The starting design is a nanobody (VHH) directed at integration host factor subunit alpha from Alphaproteobacteria, and it has no well-defined position on that target. Every structure and binding effect described here comes from computation rather than measurement.

The target sequence is: MSKTLTRMDLSEAVFREVGLSRNESAALVESVLAHVSDALIGGETVKISSFGTFSVRAKSERVGRNPKTGDEAPIPARRVLTFRPSHLMKDRVADGNKA

The starting nanobody is: EVQLLESGGGEVQPGGSLRLSCAASGFISGILLMSWYRQAPGKQREWVSTITSEGSTNYAESVKGRFTISRDNAKNTLYLQMSSLRAEDTAVYYCAALVIMRGTITIDFYWGQGTLVTVKP

The predicted pose of the binder on its target:
């Protein structure tokens, strides 16, 4: 049965594993997510050991081509959020596929 | 880059007291929480106590009323005052912390090497 893990599920895990109250556990999850998001908004890299790395890359303005007309048009500069899993994470996910 | 170093372990009689310390060093921007864990021979590591950056404390039932966790934010140092020690408190005690590093933001959970507490039977 498929389930989407939610912020509340993370808070419950903290409550069970770390010994914080339910309110403190929720506040901790919020704080971690806020630190991650604030860093990424500022263009910084966020690394979580044995999990992966979140990066923001700048993509330069470049010229694209309309495949129907052949006309060239600019593709504007933008920022792209990427996630690169650690080797440990990739291995753990692959083991799950064996099941 | 971040290191946690425990100290204060030793041998003590039942009913005795010890104070453990854990000093955090490195390029630390903040510490979201600090905890003590312990592992007795042949057992799984178990949680003992946690203190948050706001000063809230929580304890495992087996140590509540006997152990007191505290931290010195200026020194990035965690303490565990243990009183009324029992033979079942014998274990290697580990400091752990959820740390935010300076520079490139890194958010990781760090562990110390452990300090041995032996309570004679």
């Amino acid at each position: 049965m498929s389930k989407t893990l939610t912020r509340m599920d993370l808070s419950e895990a903290v409550f069970r594993e770390v010994g914080l109250s339910r309110n403190e556990s929720a506040a901790l999850v919020e704080s971690v997510l806020a630190h991650v998001s604030d860093a990424l908004i500022g263009g910084e890299t966020v690394k979580i050991s044995s999990f992966g790395t979140f990066s923001v890359r700048a993509k330069s303005e470049r010229v694209g081509r309309n495949p129907k007309t052949g006309d060239e048009a600019p593709i504007p500069a933008r920022r792209v959020l990427t996630f690169r899993p650690s080797h440990l994470m990739k291995d753990r996910v692959a083991d799950g596929n064996k099941a | 880059e971040v290191q946690l170093l425990e100290s204060g372990g030793g041998e003590v009689q039942p009913g005795g007291s010890l104070r453990l310390s854990c000093a955090a060093s490195g390029f630390i921007s903040g510490i979201l929480l600090m905890s003590w864990y312990r592992q007795a021979p042949g057992k799984q590591r178990e949680w003992v106590s946690t203190i948050t950056s706001e000063g809230s404390t929580n304890y495992a039932e087996s140590v509540k009323g006997r152990f007191t966790i505290s931290r010195d934010n200026a020194k990035n140092t965690l303490y565990l005052q243990m009183s009324s020690l029992r033979a079942e408190d014998t274990a290697v005690y580990y400091c752990a912390a959820l740390v935010i590093m300076r520079g490139t933001i890194t958010i990781d959970f760090y562990w110390g090497q452990g300090t041995l507490v032996t309570v004679k039977p």

Residues are numbered sequentially along each chain, not by an antibody scheme. Each candidate is made from, and compared with, the best design so far, called the incumbent. All edits are to the binder.

The first candidate, L33F, replaces a CDR1 leucine, whose contacts cannot be assigned, with a larger aromatic residue. Predicted binding is essentially unchanged, and the starting design remains the incumbent. Exchanging one hydrophobic side chain for another here leaves the nanobody's placement unresolved.

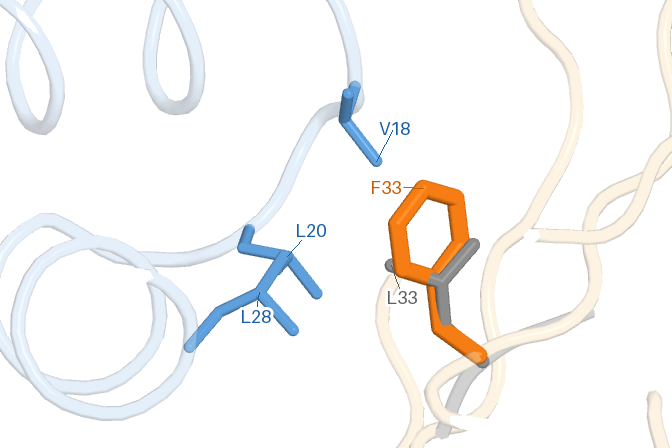
L33F beside target V18, L20 and L28, with the old side chain in gray, the new one in orange and target residues in blue. These views use one predicted model apiece and draw its polar contacts as dashes; the description keeps to bonds found in a majority of the models.

N58Y/I105F introduces aromatic rings in CDR2 and CDR3, in place of an asparagine and an isoleucine with no established partners. The pair is disfavored by the calculation. No reliable binding mode emerges, and the effects of the two rings cannot be separated in this comparison.

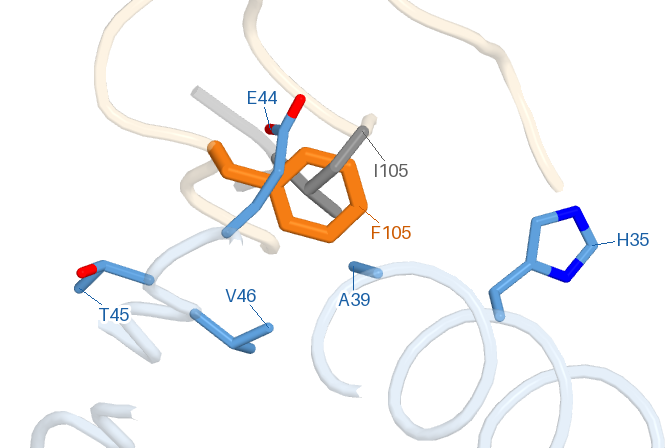
I105F with target H35, A39, E44, T45 and V46.

In L32I/S56G, the branch of a CDR1 side chain moves closer to the backbone and a CDR2 serine loses its side chain. Neither original residue has a known contact. This candidate underperforms in silico. Glycine could make the loop more costly to order, but the complex is too uncertain to support a structural explanation.

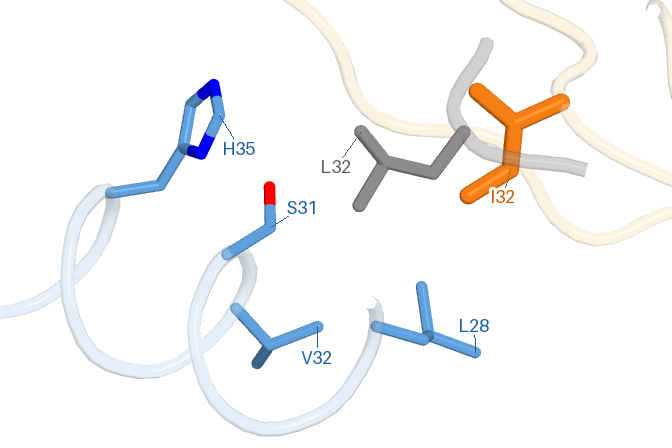
L32I near target L28, S31, V32 and H35.

T52R/I100Y puts a long, positively charged side chain in CDR2 and a phenol ring in CDR3, again at positions with undefined contacts. Predicted binding is weaker. Both new residues offer more surface than those they replace, yet the nanobody still finds no definite site.

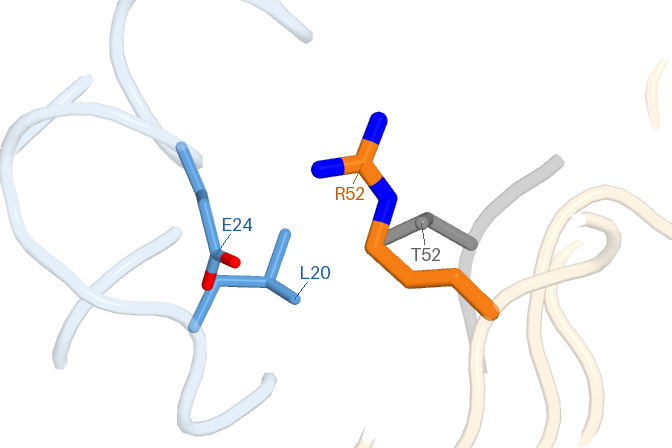
T52R alongside target L20 and E24.

L33K/D108T adds a positive charge to CDR1 and removes a negative one from CDR3, where the aspartate, like the leucine, has no assignable partner. The candidate is predicted to bind more weakly. Its orientation remains doubtful, so no contacts are available to explain the loss.

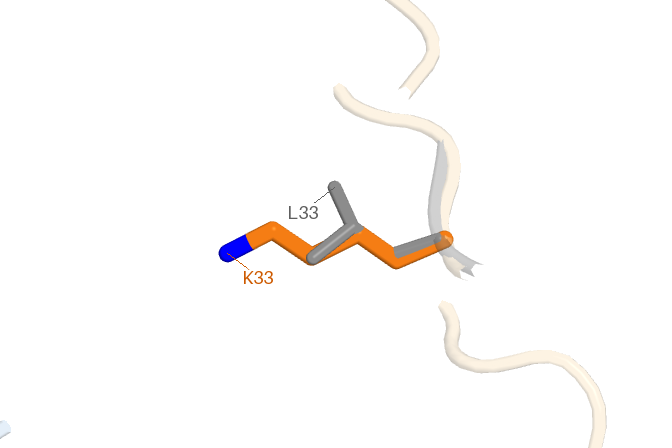
L33K, with the old binder laid onto the new pose and no target residue close enough to be drawn.

N58Y is next made alone, exchanging the unplaced CDR2 amide for a bulky ring. The calculation disfavors it. The complex is again poorly defined, and the result shows only that tyrosine at this position is unhelpful in the starting sequence.

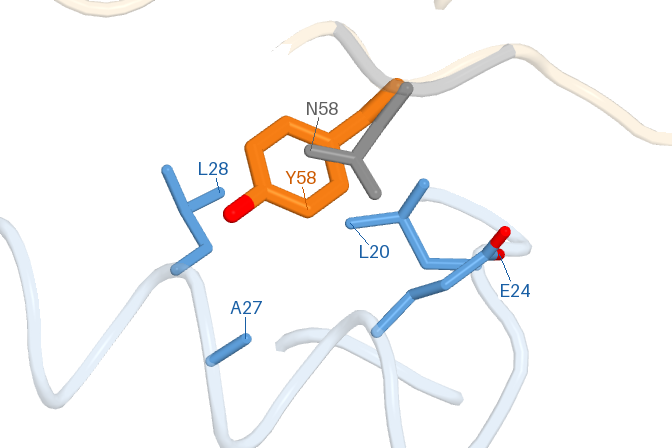
N58Y with target L20, E24, A27 and L28, the old binder laid onto the new pose.

N58L gives the same asparagine a nonpolar replacement of similar size. It too underperforms in silico, without yielding a trustworthy placement or an evident cause. The starting design is still the incumbent.

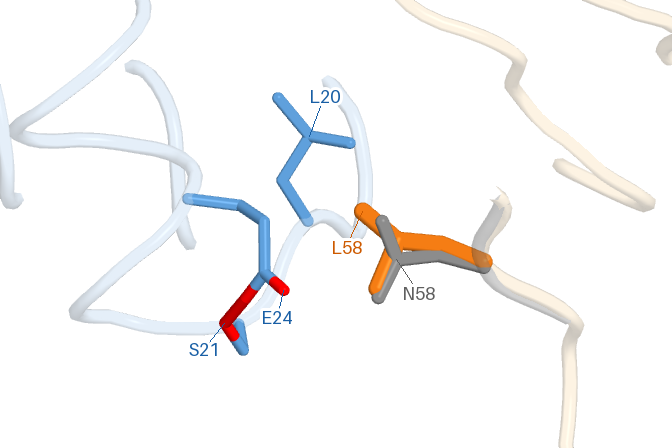
N58L with target L20, S21 and E24, the old binder superimposed on the new pose.

I105F/D108G alters two CDR3 residues whose contacts are so far undefined, enlarging the isoleucine to phenylalanine and deleting the aspartate side chain. This candidate is predicted to bind more tightly and becomes the incumbent. The nanobody now adopts a well-defined position. Binder F105 rests against target H35 and A39, on a helix, and V46, on a strand, while its backbone hydrogen-bonds to that of target K47. Binder G108 only grazes target S49. Plausibly the ring covers a largely nonpolar patch while glycine lets CDR3 approach the strand, but neither edit is tested alone, so the credit belongs to the pair.

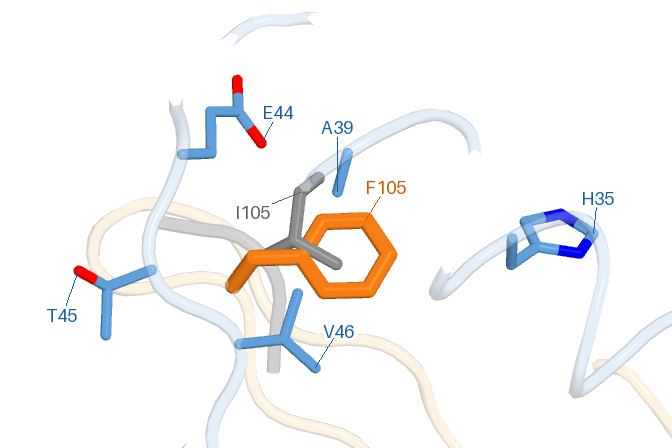
I105F shown with target H35, A39, E44, T45 and V46.

F105L/T106I replaces that ring, which lies on target H35, A39 and V46, together with the neighboring threonine, which leans on target K47. The calculation favors the combination, and both edits are carried forward. Binder L105 keeps the ring's partners and adds a backbone-to-backbone hydrogen bond with target T45, which binder T104 now also contacts. Binder I106 stays against target K47. Leucine may let the loop lie closer along the strand, and isoleucine may better suit the hydrocarbon stem of the lysine; either could account for the gain.

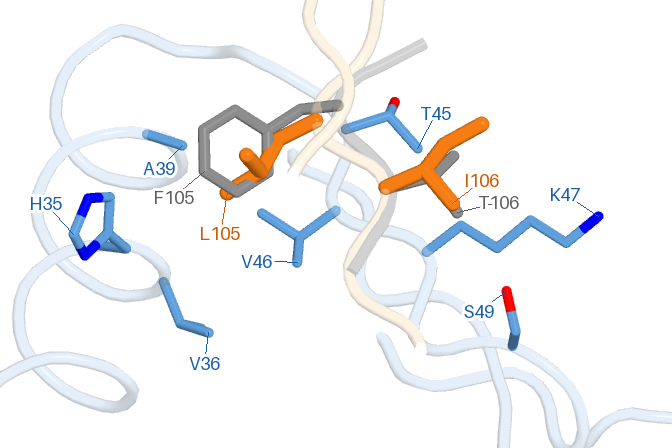
F105L/T106I among target H35, V36, A39, T45, V46, K47 and S49.

S35G/I107R removes a CDR1 serine that just brushes target V18 and puts arginine in place of an isoleucine whose backbone pairs with those of target K47 and S49. Predicted binding is far weaker, and the candidate is dropped. The nanobody loses its defined position altogether. A long, charged side chain may be hard to accommodate where CDR3 lies so close to the target, although glycine could also loosen the nanobody's own structure.

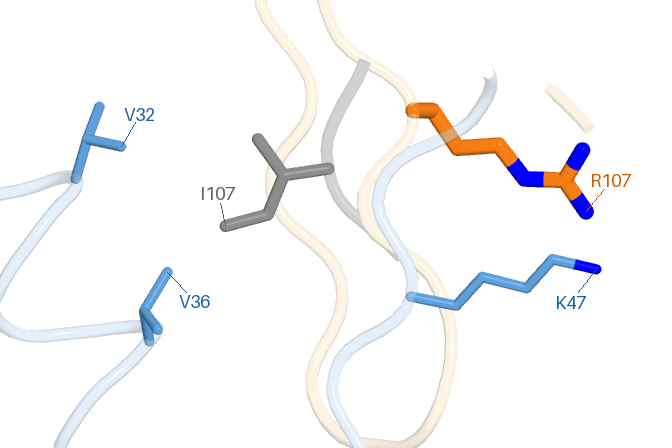
I107R near target V32, V36 and K47.

G30V/I106T adds a side chain to a CDR1 glycine with no persistent target contact and returns the isoleucine lying against target K47 to threonine. The candidate underperforms the incumbent in silico. Binder V30 gains no lasting partner, and T106 still touches the lysine. The result is consistent with a preference for a nonpolar residue at position 106, but valine might also restrict the shape of CDR1.

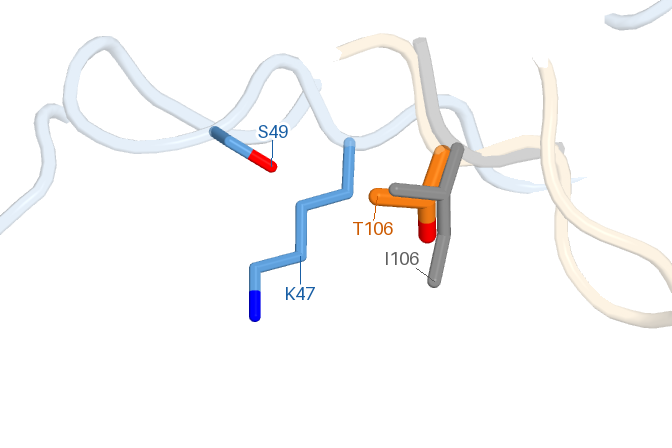
I106T beside target K47 and S49.

N58Y is now made in the current incumbent, where the asparagine hydrogen-bonds to target E24. Here predicted binding is stronger, and the edit is kept. The tyrosine spreads across the target loop of G19, L20 and S21. Elsewhere, binder R102 gains a hydrogen bond to target H35, while binder L33 and T50 lose their contacts with target L28 and L20, respectively. The same edit is disfavored in the starting design, which suggests that a broad ring is useful here only once CDR3 holds the nanobody in place and presents it to the loop.

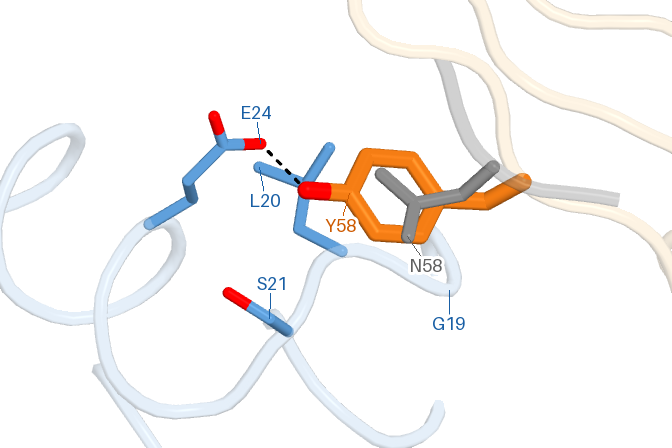
N58Y with target G19, L20, S21 and E24.

Y58R exchanges the ring covering target G19, L20 and S21 for a flexible cation. The edit is disfavored by the calculation, so tyrosine stays. Arginine still contacts target G19 and L20 and forms a salt bridge with E24, but no longer covers S21. Binder L33 and T50 recover their contacts, whereas binder R102 and L105 both lose theirs with target H35. A surface salt bridge competes with water and often contributes little, and this one apparently does not make up for what is lost.

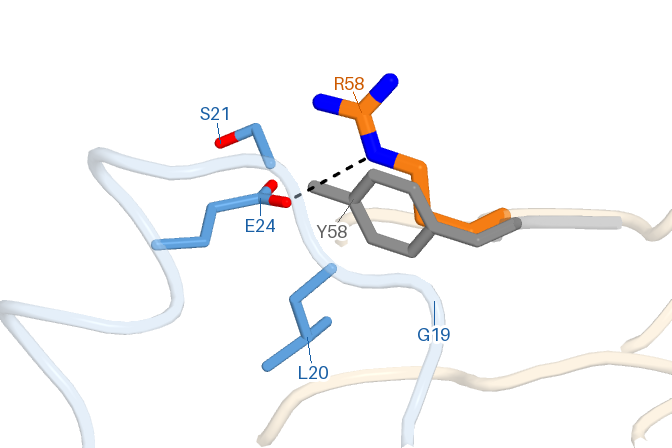
Y58R with target G19, L20, S21 and E24.

T104P places proline in CDR3, at a threonine that rests on target T45. The candidate outperforms in silico and takes over as the incumbent. Proline makes only glancing contact with target E44 and T45, so direct contacts do not explain the gain. Because its ring restricts backbone rotation, it may instead hold the loop in a shape suited to pairing with the target strand.

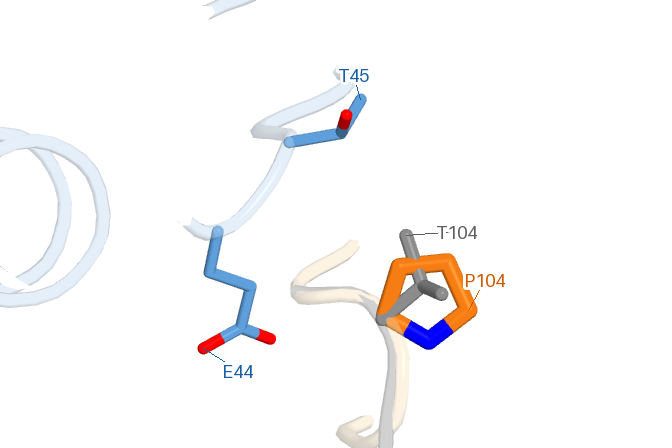
T104P next to target E44 and T45.

L105I changes only the branching of the leucine that sits against target H35, A39 and V46 and hydrogen-bonds through its backbone to target E44 and K47. The isomer is predicted to bind more weakly, and leucine is retained. Isoleucine keeps the V46 contact and the K47 backbone bond, but loses both helix residues and the bond to E44. Branching next to the backbone probably leaves too little bulk farther out, where both leucine and phenylalanine can reach the helix.

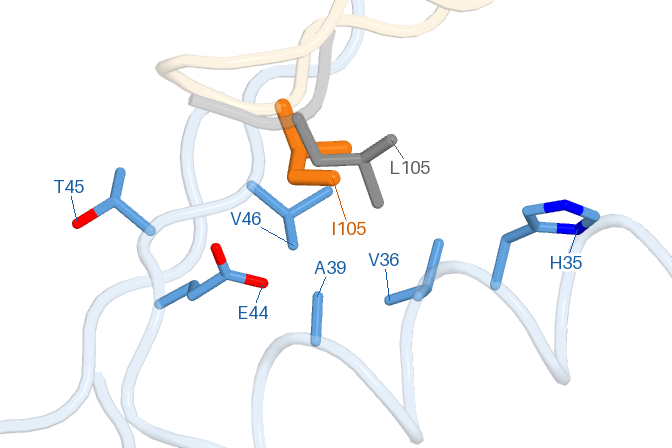
L105I among target H35, V36, A39, E44, T45 and V46.

G108E puts an acidic side chain on the glycine that lightly touches target S49. Predicted binding is weaker, leaving the incumbent unchanged. The glutamate hydrogen-bonds to the backbone of target S49, binder R102 and G103 gain a salt bridge and a hydrogen bond with target E44, and binder P104 meets target K47. However, binder I107 loses its backbone pairing with target K47 and S49, and binder Y110 loses its hydrogen bond to S49. The side chain seems to shift CDR3 out of an alignment worth more than the new interactions.

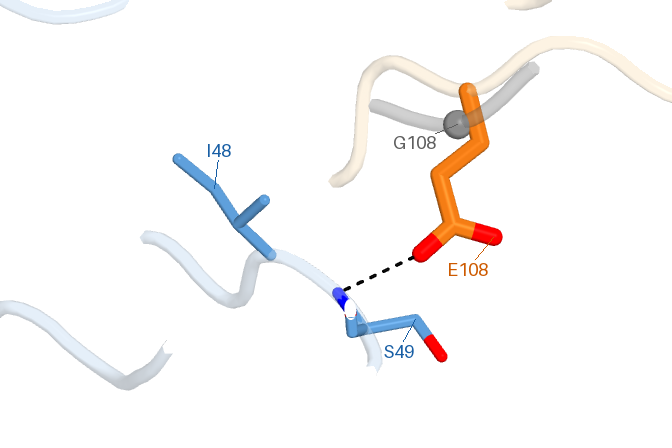
G108E beside target I48 and S49.

The best design overall is the one produced by T104P, which differs from the start by N58Y/T104P/I105L/T106I/D108G. It is predicted to bind far more tightly than the starting design, although its modelled interface is only moderately certain.

Its sequence is: EVQLLESGGGEVQPGGSLRLSCAASGFISGILLMSWYRQAPGKQREWVSTITSEGSTYYAESVKGRFTISRDNAKNTLYLQMSSLRAEDTAVYYCAALVIMRGPLIIGFYWGQGTLVTVKP

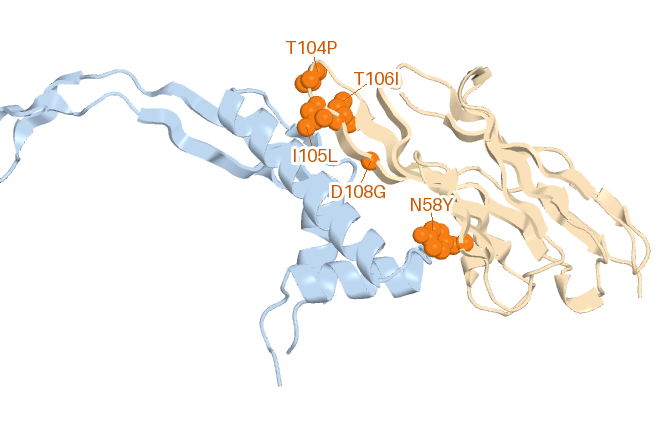
The whole final complex, with the target in pale blue, the binder in pale orange and the side chains that differ from the start as orange spheres.

Against this target, the predictions favor a CDR3 that runs along the strand around target K47 and bonds to it through the backbone of binder residues 105 and 107. Position 105 also calls for a hydrophobic side chain that spans target H35, A39 and V46, with leucine preferred to isoleucine, and proline is favored just before it at 104. Isoleucine suits 106 and 107, though the evidence there comes from paired edits. Glycine at 108 appears to leave room for the backbone pairing and for binder Y110 to bond with target S49. Binder I100 and R102 complete this region through contacts with target H35.

A second patch extends from target E17 to L28. Once CDR3 is seated, the predictions favor tyrosine at binder position 58, lying across target G19, L20, S21 and E24, over either asparagine or arginine. In the final model, binder leucines 32, 33 and 98 gather on target L28, while binder Y37, W47 and T50 hydrogen-bond to the target backbone at E17 and V18, although most of these positions are never varied. The predictions argue against branching next to the backbone at 105, glutamate at 108 and, with less certain attribution, arginine at 107. More generally, they favor preserving backbone pairing and close nonpolar contact over gaining a salt bridge at their expense.